Designing a minibinder for a bacterial DUF3455 domain-containing protein

How can a helical binder grip a surface of strands and loops where exposed backbone, small nonpolar patches and charged side chains lie close together? This site on a bacterial DUF3455 domain-containing protein poses that problem, since covering nonpolar atoms can also strip water from polar neighbors. Every structure and outcome here is computed, and none comes from a binding measurement.

Target sequence: MVYRPEGVKMNRLMQLAGAIGMLLAAQGQGPARPEVPESLKAPAGEELILLAHATGVQIYVCQAGADQKFGWVLKAPEAELTDSAGKKVVHHSAGPSWKHADGSEVKGKVIAKQDAPKPEAIPWLLLAAASHSGEGILSRVTSIQRIHTGGGLPPSANTCEESANGKESRSAYSADYYFYAPKH

Starting binder: DDVDEELLAFLEKRGRGPLLALFKKVMKEGWGSVPKDSEEYQEAIEEAAELLMESEAEELVERFRKAKSQKEFLRALRELAQAVQQAEAI

Structure prediction before any mutation:
């Protein structure tokens, strides 16, 4: 026996809201800015120029921190980002760095973060561009968002003690990356 | 006694900033060589705050202000270096 005094109506309302949202997104506007907390919004004078979906890993190393307690320390991402057509367009690695297939590269600096809505996911981020190299689409990027994150958290802390010093762990993650440039 | 080579390398990557200058003076001349109300100390705190997000900067600045010894000062610097390195690993 399902125990849901009001659950059936809520399910139908959620289904309708989901369909309305998909219809609005499909009406041919260019990709809209994502819904994010105020602290994660890209500046109003910037426009979205690239949206790509990331799959990859967060690489952790077991080591002693500044307080000499052992823990999993994030060392690098390794991720491939695909566009809406499924084409691999960006490689993401430490720096943090995003390198586009056209040879352009941007490195970022985190300027804001928020816990992901899902408790088992790495935080949502806003980054400012810190440097560029090469020439291409990423050369104009001034802001980057990492949102809609899944996974990527380190292993349980009790798996990193002195006996595990130096071990690496690769935690699978996914995210959407939004890249912004100043409006023309 | 012993130079924290990881911390020194981190600070030297930043160039000739106030934090590196403060670290070198404290290591050469000891904790009391730079009063906390000095321009040198305040400039180093400002550089530390600029390396981090605003909320982390407030906590780090307070740790520097509360430091009572060379050990606490060096721990605050190691925490700064770890936080910046974590940000770069994103």
């Amino acid at each position: 026996m399902v125990y849901r005094p009001e659950g059936v109506k809520m399910n139908r309302l959620m289904q309708l809201a989901g369909a309305i949202g998909m219809l609005l997104a499909a009406q041919g506007q260019g990709p809209a800015r994502p819904e994010v907390p105020e602290s994660l919004k890209a500046p109003a004078g910037e426009e979205l120029i690239l949206l790509a979906h990331a799959t990859g890993v967060q690489i952790y190393v077991c080591q002693a921190g500044a307080d000499q307690k052992f823990g999993w320390v994030l060392k690098a991402p390794e991720a491939e980002l695909t566009d809406s057509a499924g084409k691999k367009v960006v490689h993401h690695s430490a720096g943090p760095s995003w390198k586009h297939a056209d040879g352009s590269e941007v490195k970022g600096k985190v300027i804001a973060k928020q816990d992901a809505p899902k408790p088992e996911a790495i935080p949502w981020l806003l980054l400012a561009a810190a440097s560029h190299s090469g020439e291409g689409i990423l050369s104009r990027v001034t802001s980057i968002q990492r949102i809609h994150t899944g996974g990527g958290l380190p292993p349980s802390a009790n798996t990193c003690e002195e006996s595990a010093n130096g071990k690496e762990s690769r935690s699978a993650y996914s995210a959407d990356y939004y890249f912004y440039a100043p409006k023309h | 006694d012993d130079v924290d080579e990881e911390l020194l390398a981190f600070l030297e990557k930043r160039g000739r900033g106030p934090l590196l200058a403060l670290f070198k003076k404290v290591m050469k001349e000891g904790w009391g060589s730079v009063p906390k109300d000095s321009e040198e100390y305040q400039e180093a705190i400002e550089e530390a705050a600029e390396l981090l997000m605003e909320s982390e900067a407030e906590e780090l600045v307070e740790r520097f202000r509360k430091a009572k010894s060379q050990k606490e000062f060096l721990r605050a610097l190691r925490e700064l270096a770890q936080a910046v390195q974590q940000a770069e690993a994103i």

At the start, binder Glu50 and Met53 meet target Lys109 and Val110, while the binder's helix 5 and tail reach target Ala66, Leu74, Lys75, His92, Gly95, Pro96 and Val110. Each mutant is built from, and compared with, the best binder so far, called the template.

What does E79L do in helix 5?

Prediction: The modelled interface improves. Binder Glu79 only grazes target Ala66, whereas leucine rests against it, plausibly because a hydrocarbon suits alanine's methyl group better than a carboxylate does. E79L enters the template.

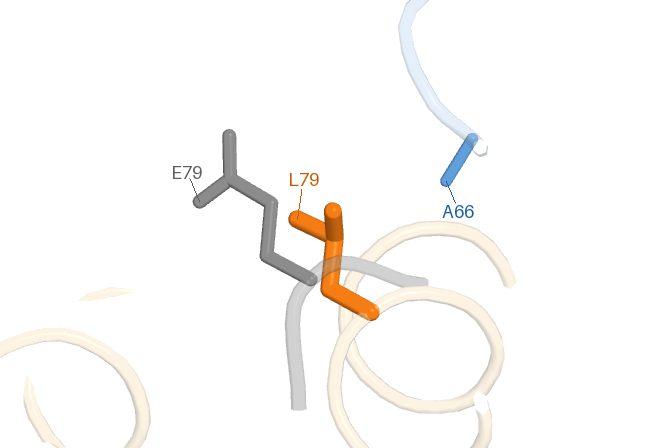
E79L beside target Ala66, with the old side chain gray, the new one orange and the target residue blue. These views use one predicted model apiece and draw its polar contacts as dashes; the text follows the consensus of the predictions, so the two can differ.

How does the loop mutation L52F fare?

Prediction: It scores far below the template. Binder Leu52 has only marginal contact with target Lys109, and the mutant cannot be placed reliably. The larger ring may disturb the loop's shape.

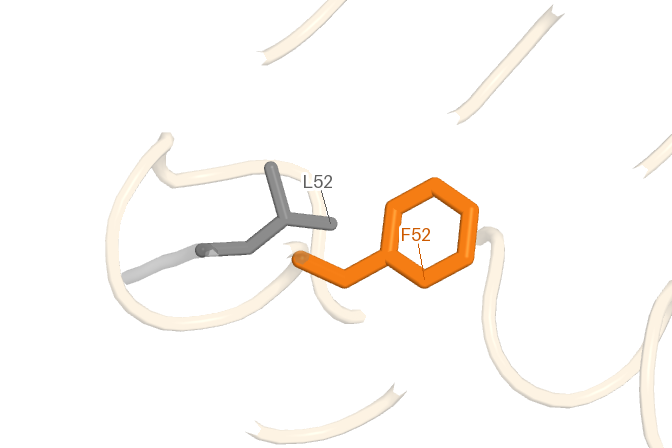
L52F laid onto the template's pose, with no target residue close enough to draw.

What follows from E88L in helix 5?

Prediction: Binding is predicted to be stronger. Both residues lie against target Gly95 and share a backbone hydrogen bond with it, but leucine probably costs less to withdraw from water. The backbones of binder Ala49 and Leu52 also gain hydrogen bonds to target Lys109. E88L is kept.

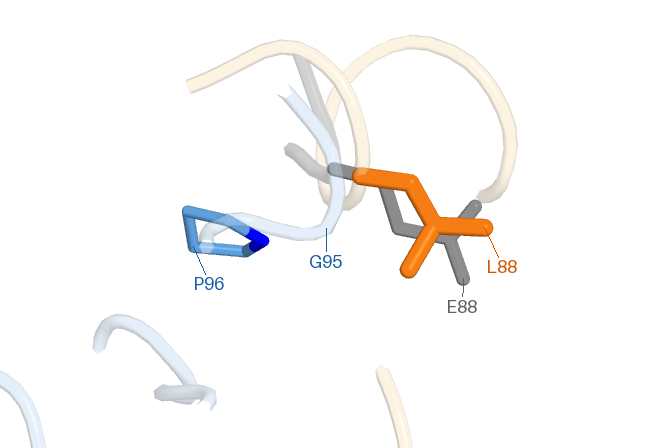
E88L beside target Gly95 and Pro96.

What if L7F in helix 1 accompanies Q85R in helix 5?

Prediction: The predicted effect is strongly negative. In the template, binder Leu7 has no lasting target contact and Gln85 just brushes target Gln63. The mutant has no dependable bound arrangement, and neither mutation can be singled out.

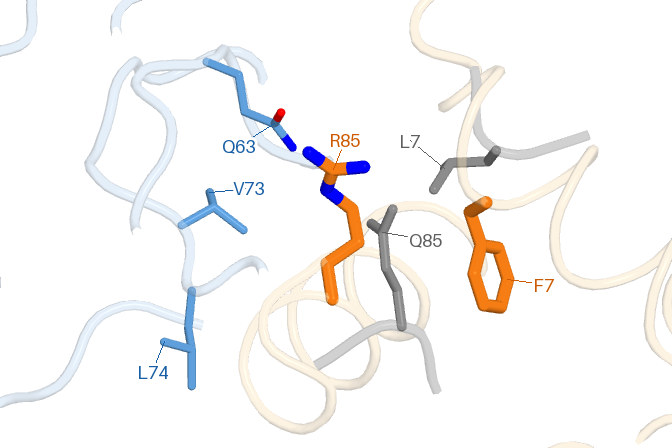
Q85R and L7F laid onto the template's pose, with target Gln63, Val73 and Leu74.

Does L51I in helix 3 make a difference?

Prediction: It scores far below the template. Binder Leu51 hardly reaches target Lys109, and with isoleucine the binder's placement becomes uncertain. So marginal a contact does not explain the drop.

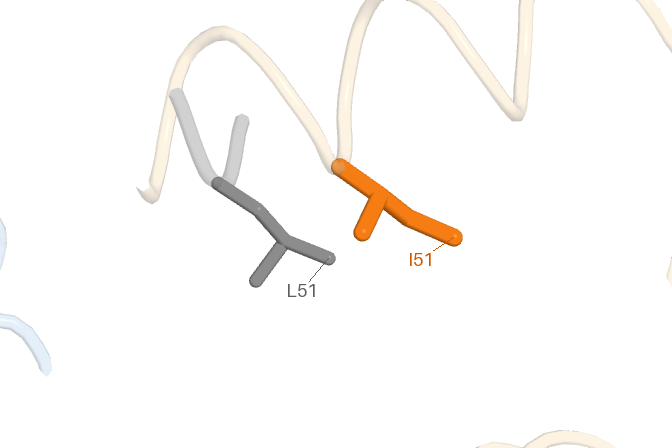
L51I laid onto the template's pose, with no target residue in drawing range.

What happens when L51I is paired with R14D in helix 1?

Prediction: The pair is predicted to stabilize the complex. Binder position 14 has no steady target contact before or after, and position 51 still only skims target Lys109, although binder Gln86 gains packing against target Leu74. R14D evidently changes how L51I is tolerated, but the contacts do not show how. Both mutations join the template.

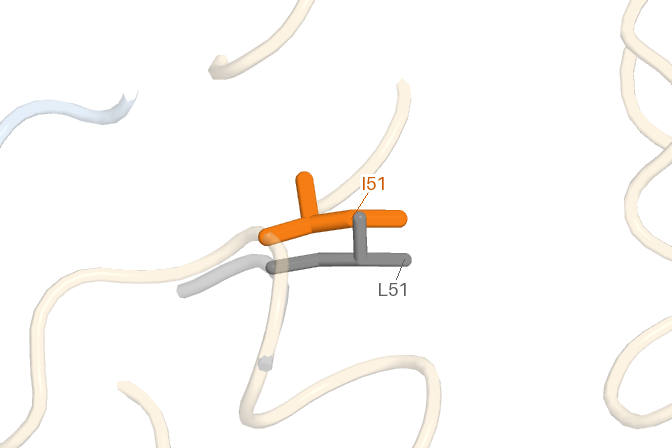
L51I in the double mutant, with no target residue near enough to show.

How do L88H and I90L act together at the binder's C-terminal end?

Prediction: The modelled interface deteriorates sharply. Backbone hydrogen bonds to target Gly95 and His92 survive, but binder residue 90 trades target Pro96 and Val110 for Leu125. That shift, the more polar histidine, or both could be responsible.

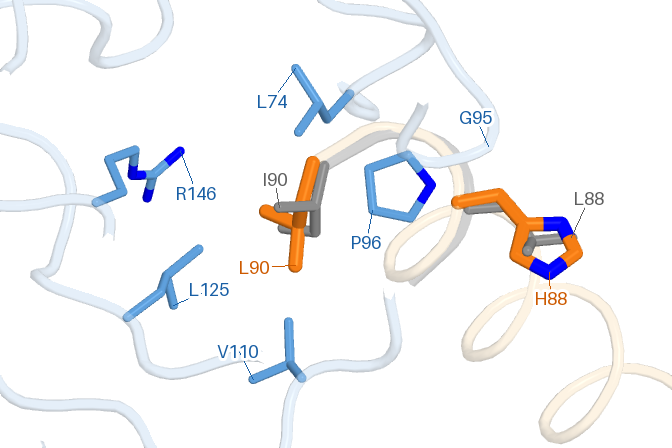
L88H and I90L among target Gly95, Pro96, Val110 and Leu125.

What comes of combining M53L in the loop with R78Y in helix 5?

Prediction: Predicted binding is much weaker. Binder Met53 spans target Val110, Ile111, Ala112 and Lys113, while leucine reaches only the first two. Tyrosine retains arginine's contact with target Ala66. Shorter reach along the strand may contribute, though the mutations are not separated.

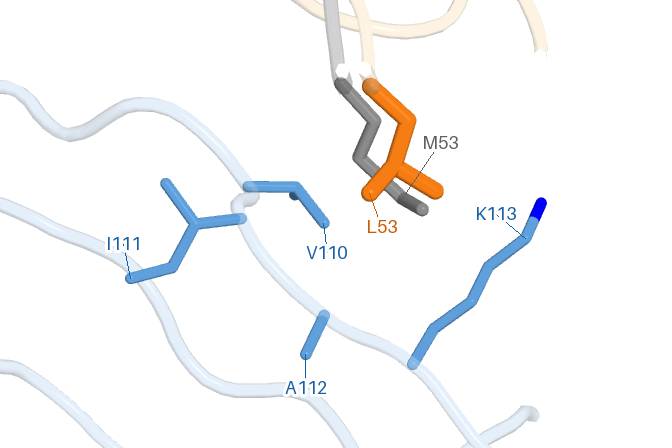
M53L beside target Val110, Ile111, Ala112 and Lys113.

Where does E6H in helix 1 leave the design?

Prediction: It scores about level with the template. Binder residue 6 exchanges a glancing contact with target Gln63 for one with target Asn165, suggesting a peripheral role. The template keeps glutamate.

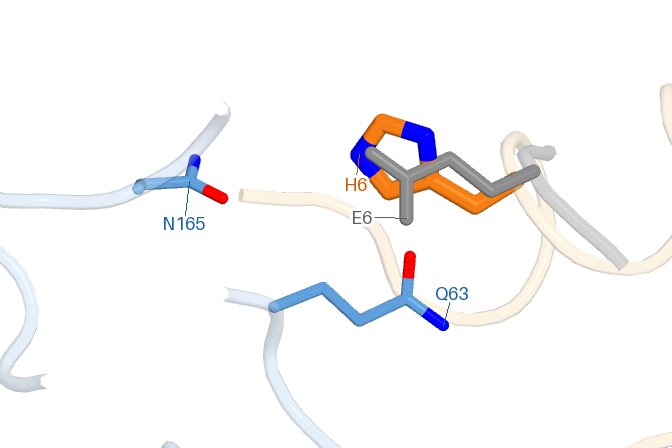
E6H near target Gln63 and Asn165.

What is the effect of V3L in helix 1?

Prediction: The predicted effect is neutral. Packing slides from target Ala64 and Gly65 to Gly65 and Ala66, so either nonpolar side chain seems adequate. A new salt bridge between binder Glu6 and target Lys75 brings no net gain, and V3L is not kept.

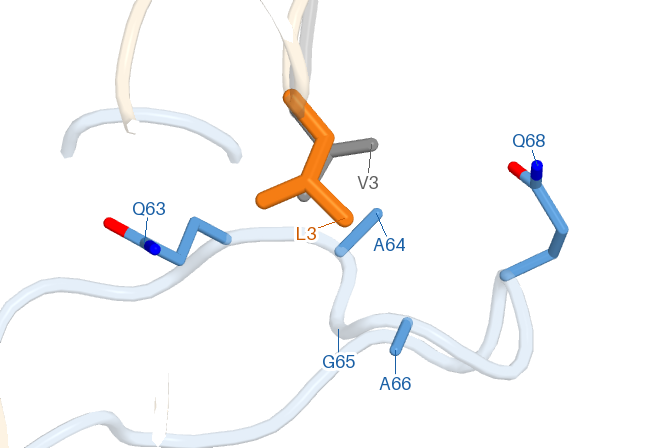
V3L beside target Ala64, Gly65 and Ala66.

How does helix 5 respond to A89W?

Prediction: The mutation is predicted to destabilize the complex greatly. Binder Ala89 sits against target Leu74 and Lys75, whereas tryptophan contacts only the lysine. Binder Ile90 also loses its backbone hydrogen bond to target His92, suggesting that the bulky ring displaces the tail.

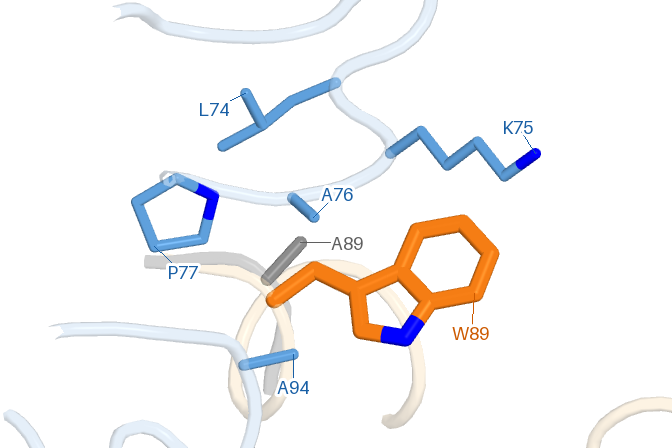
A89W near target Leu74, Lys75, Ala76, Pro77 and Ala94.

What does I90A do at the binder's tip?

Prediction: Predicted binding is essentially unchanged. Alanine gives up target Val110 but preserves the contact with target Pro96 and the backbone hydrogen bond to target His92, which may matter more than bulk. Isoleucine stays in the template.

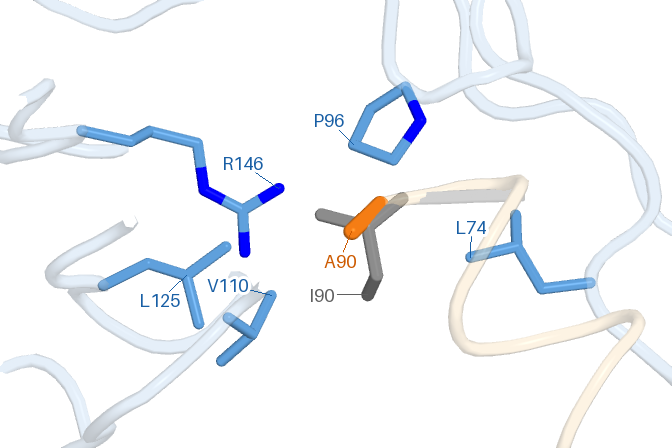
I90A with target Pro96, Val110 and Leu125.

How does R78F in helix 5 compare?

Prediction: It scores below the template. Binder Arg78 lies against target Ala66, and phenylalanine adds target Gly65. However, binder Val3 leaves target Ala64 and Gly65 for Gln68, so the ring may unsettle neighboring packing.

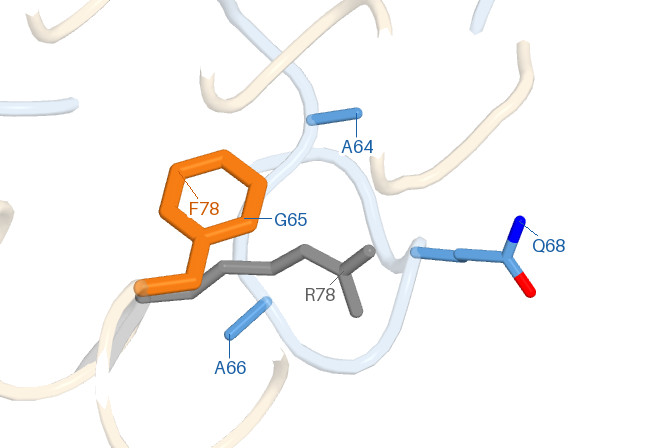
R78F beside target Ala64, Gly65, Ala66 and Gln68.

What results from L79A with L88R, both in helix 5?

Prediction: The modelled interface deteriorates markedly. Binder Ala79 scarcely reaches target Ala66, which leucine covers. Binder Arg88 keeps the contacts with target Gly95 and even adds a hydrogen bond to its backbone. Lost packing, the cost of partly burying a charge, or both may outweigh that bond.

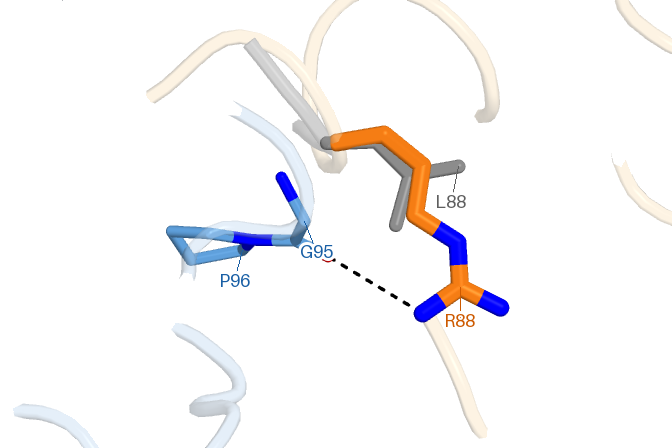
L88R beside target Gly95 and Pro96.

What does M53P do in the loop?

Prediction: Predicted binding is weaker. Of the target stretch from Val110 to Lys113 that methionine covers, proline holds only Val110. Its compact ring probably lacks the reach, and may also constrain the loop.

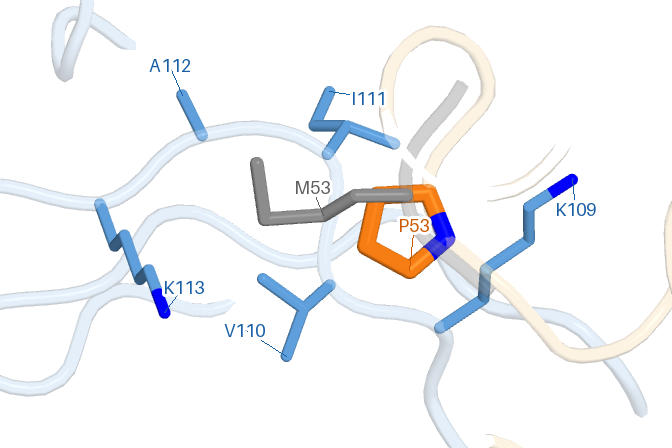
M53P along the target strand from Lys109 to Lys113.

How does R78M fare in helix 5?

Prediction: The predicted effect is negative. Methionine maintains contact with target Ala66, but binder Val3 loses target Gly65 and binder Met53 loses target Ala112. R78F shares both losses, so arginine may help position the binder, though no direct charge interaction explains the preference.

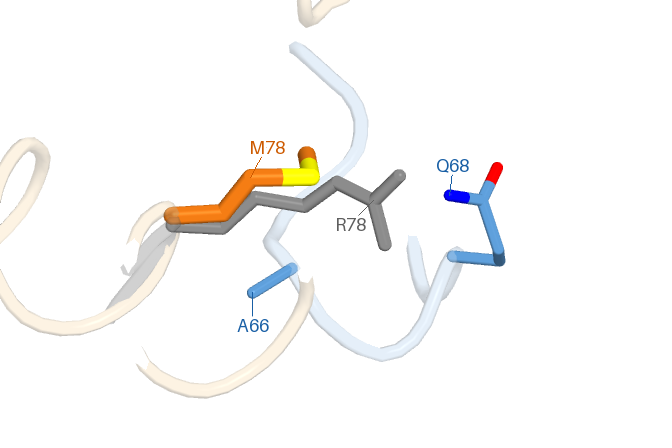
R78M near target Ala66 and Gln68.

The best design is the template formed by R14D and L51I on top of E79L and E88L. It scores far above the starting binder, and its interface is modelled with confidence.

Final binder: DDVDEELLAFLEKDGRGPLLALFKKVMKEGWGSVPKDSEEYQEAIEEAAEILMESEAEELVERFRKAKSQKEFLRALRLLAQAVQQALAI

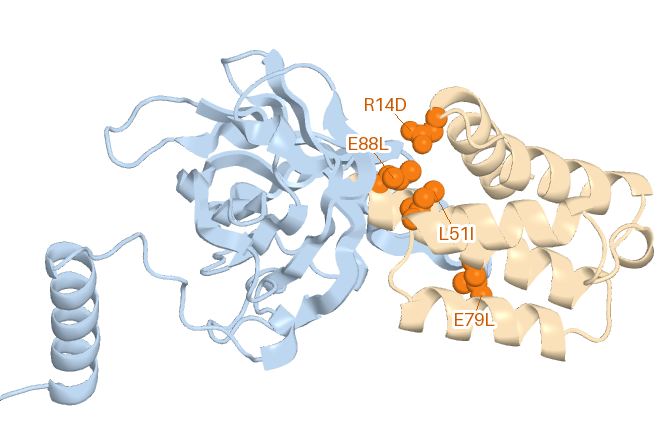
The final complex, with the target pale blue, the binder pale orange and the side chains that differ from the start as orange spheres.

For this target, the predictions favor nonpolar packing supported by backbone hydrogen bonds. Leucines at binder positions 79 and 88 cover target Ala66 and Gly95, and a long, flexible methionine at 53 follows target Val110 through Lys113. A small alanine at binder position 89 fits against target Leu74 and Lys75, and arginine is preferred at 78. Binder position 3 accepts valine or leucine, and position 90 accepts isoleucine or alanine. The backbones of binder residues 49 and 52 bond to target Lys109, those of 88 and 90 to target Gly95 and His92, and binder Gln86 bonds to the backbone of target Leu74.

The predictions disfavor large aromatic rings at binder positions 52 and 89, proline at 53, nonpolar replacements at 78, and L51I without R14D. Polar or charged residues at 88 also look unfavorable, although histidine and arginine appear there only in double mutants.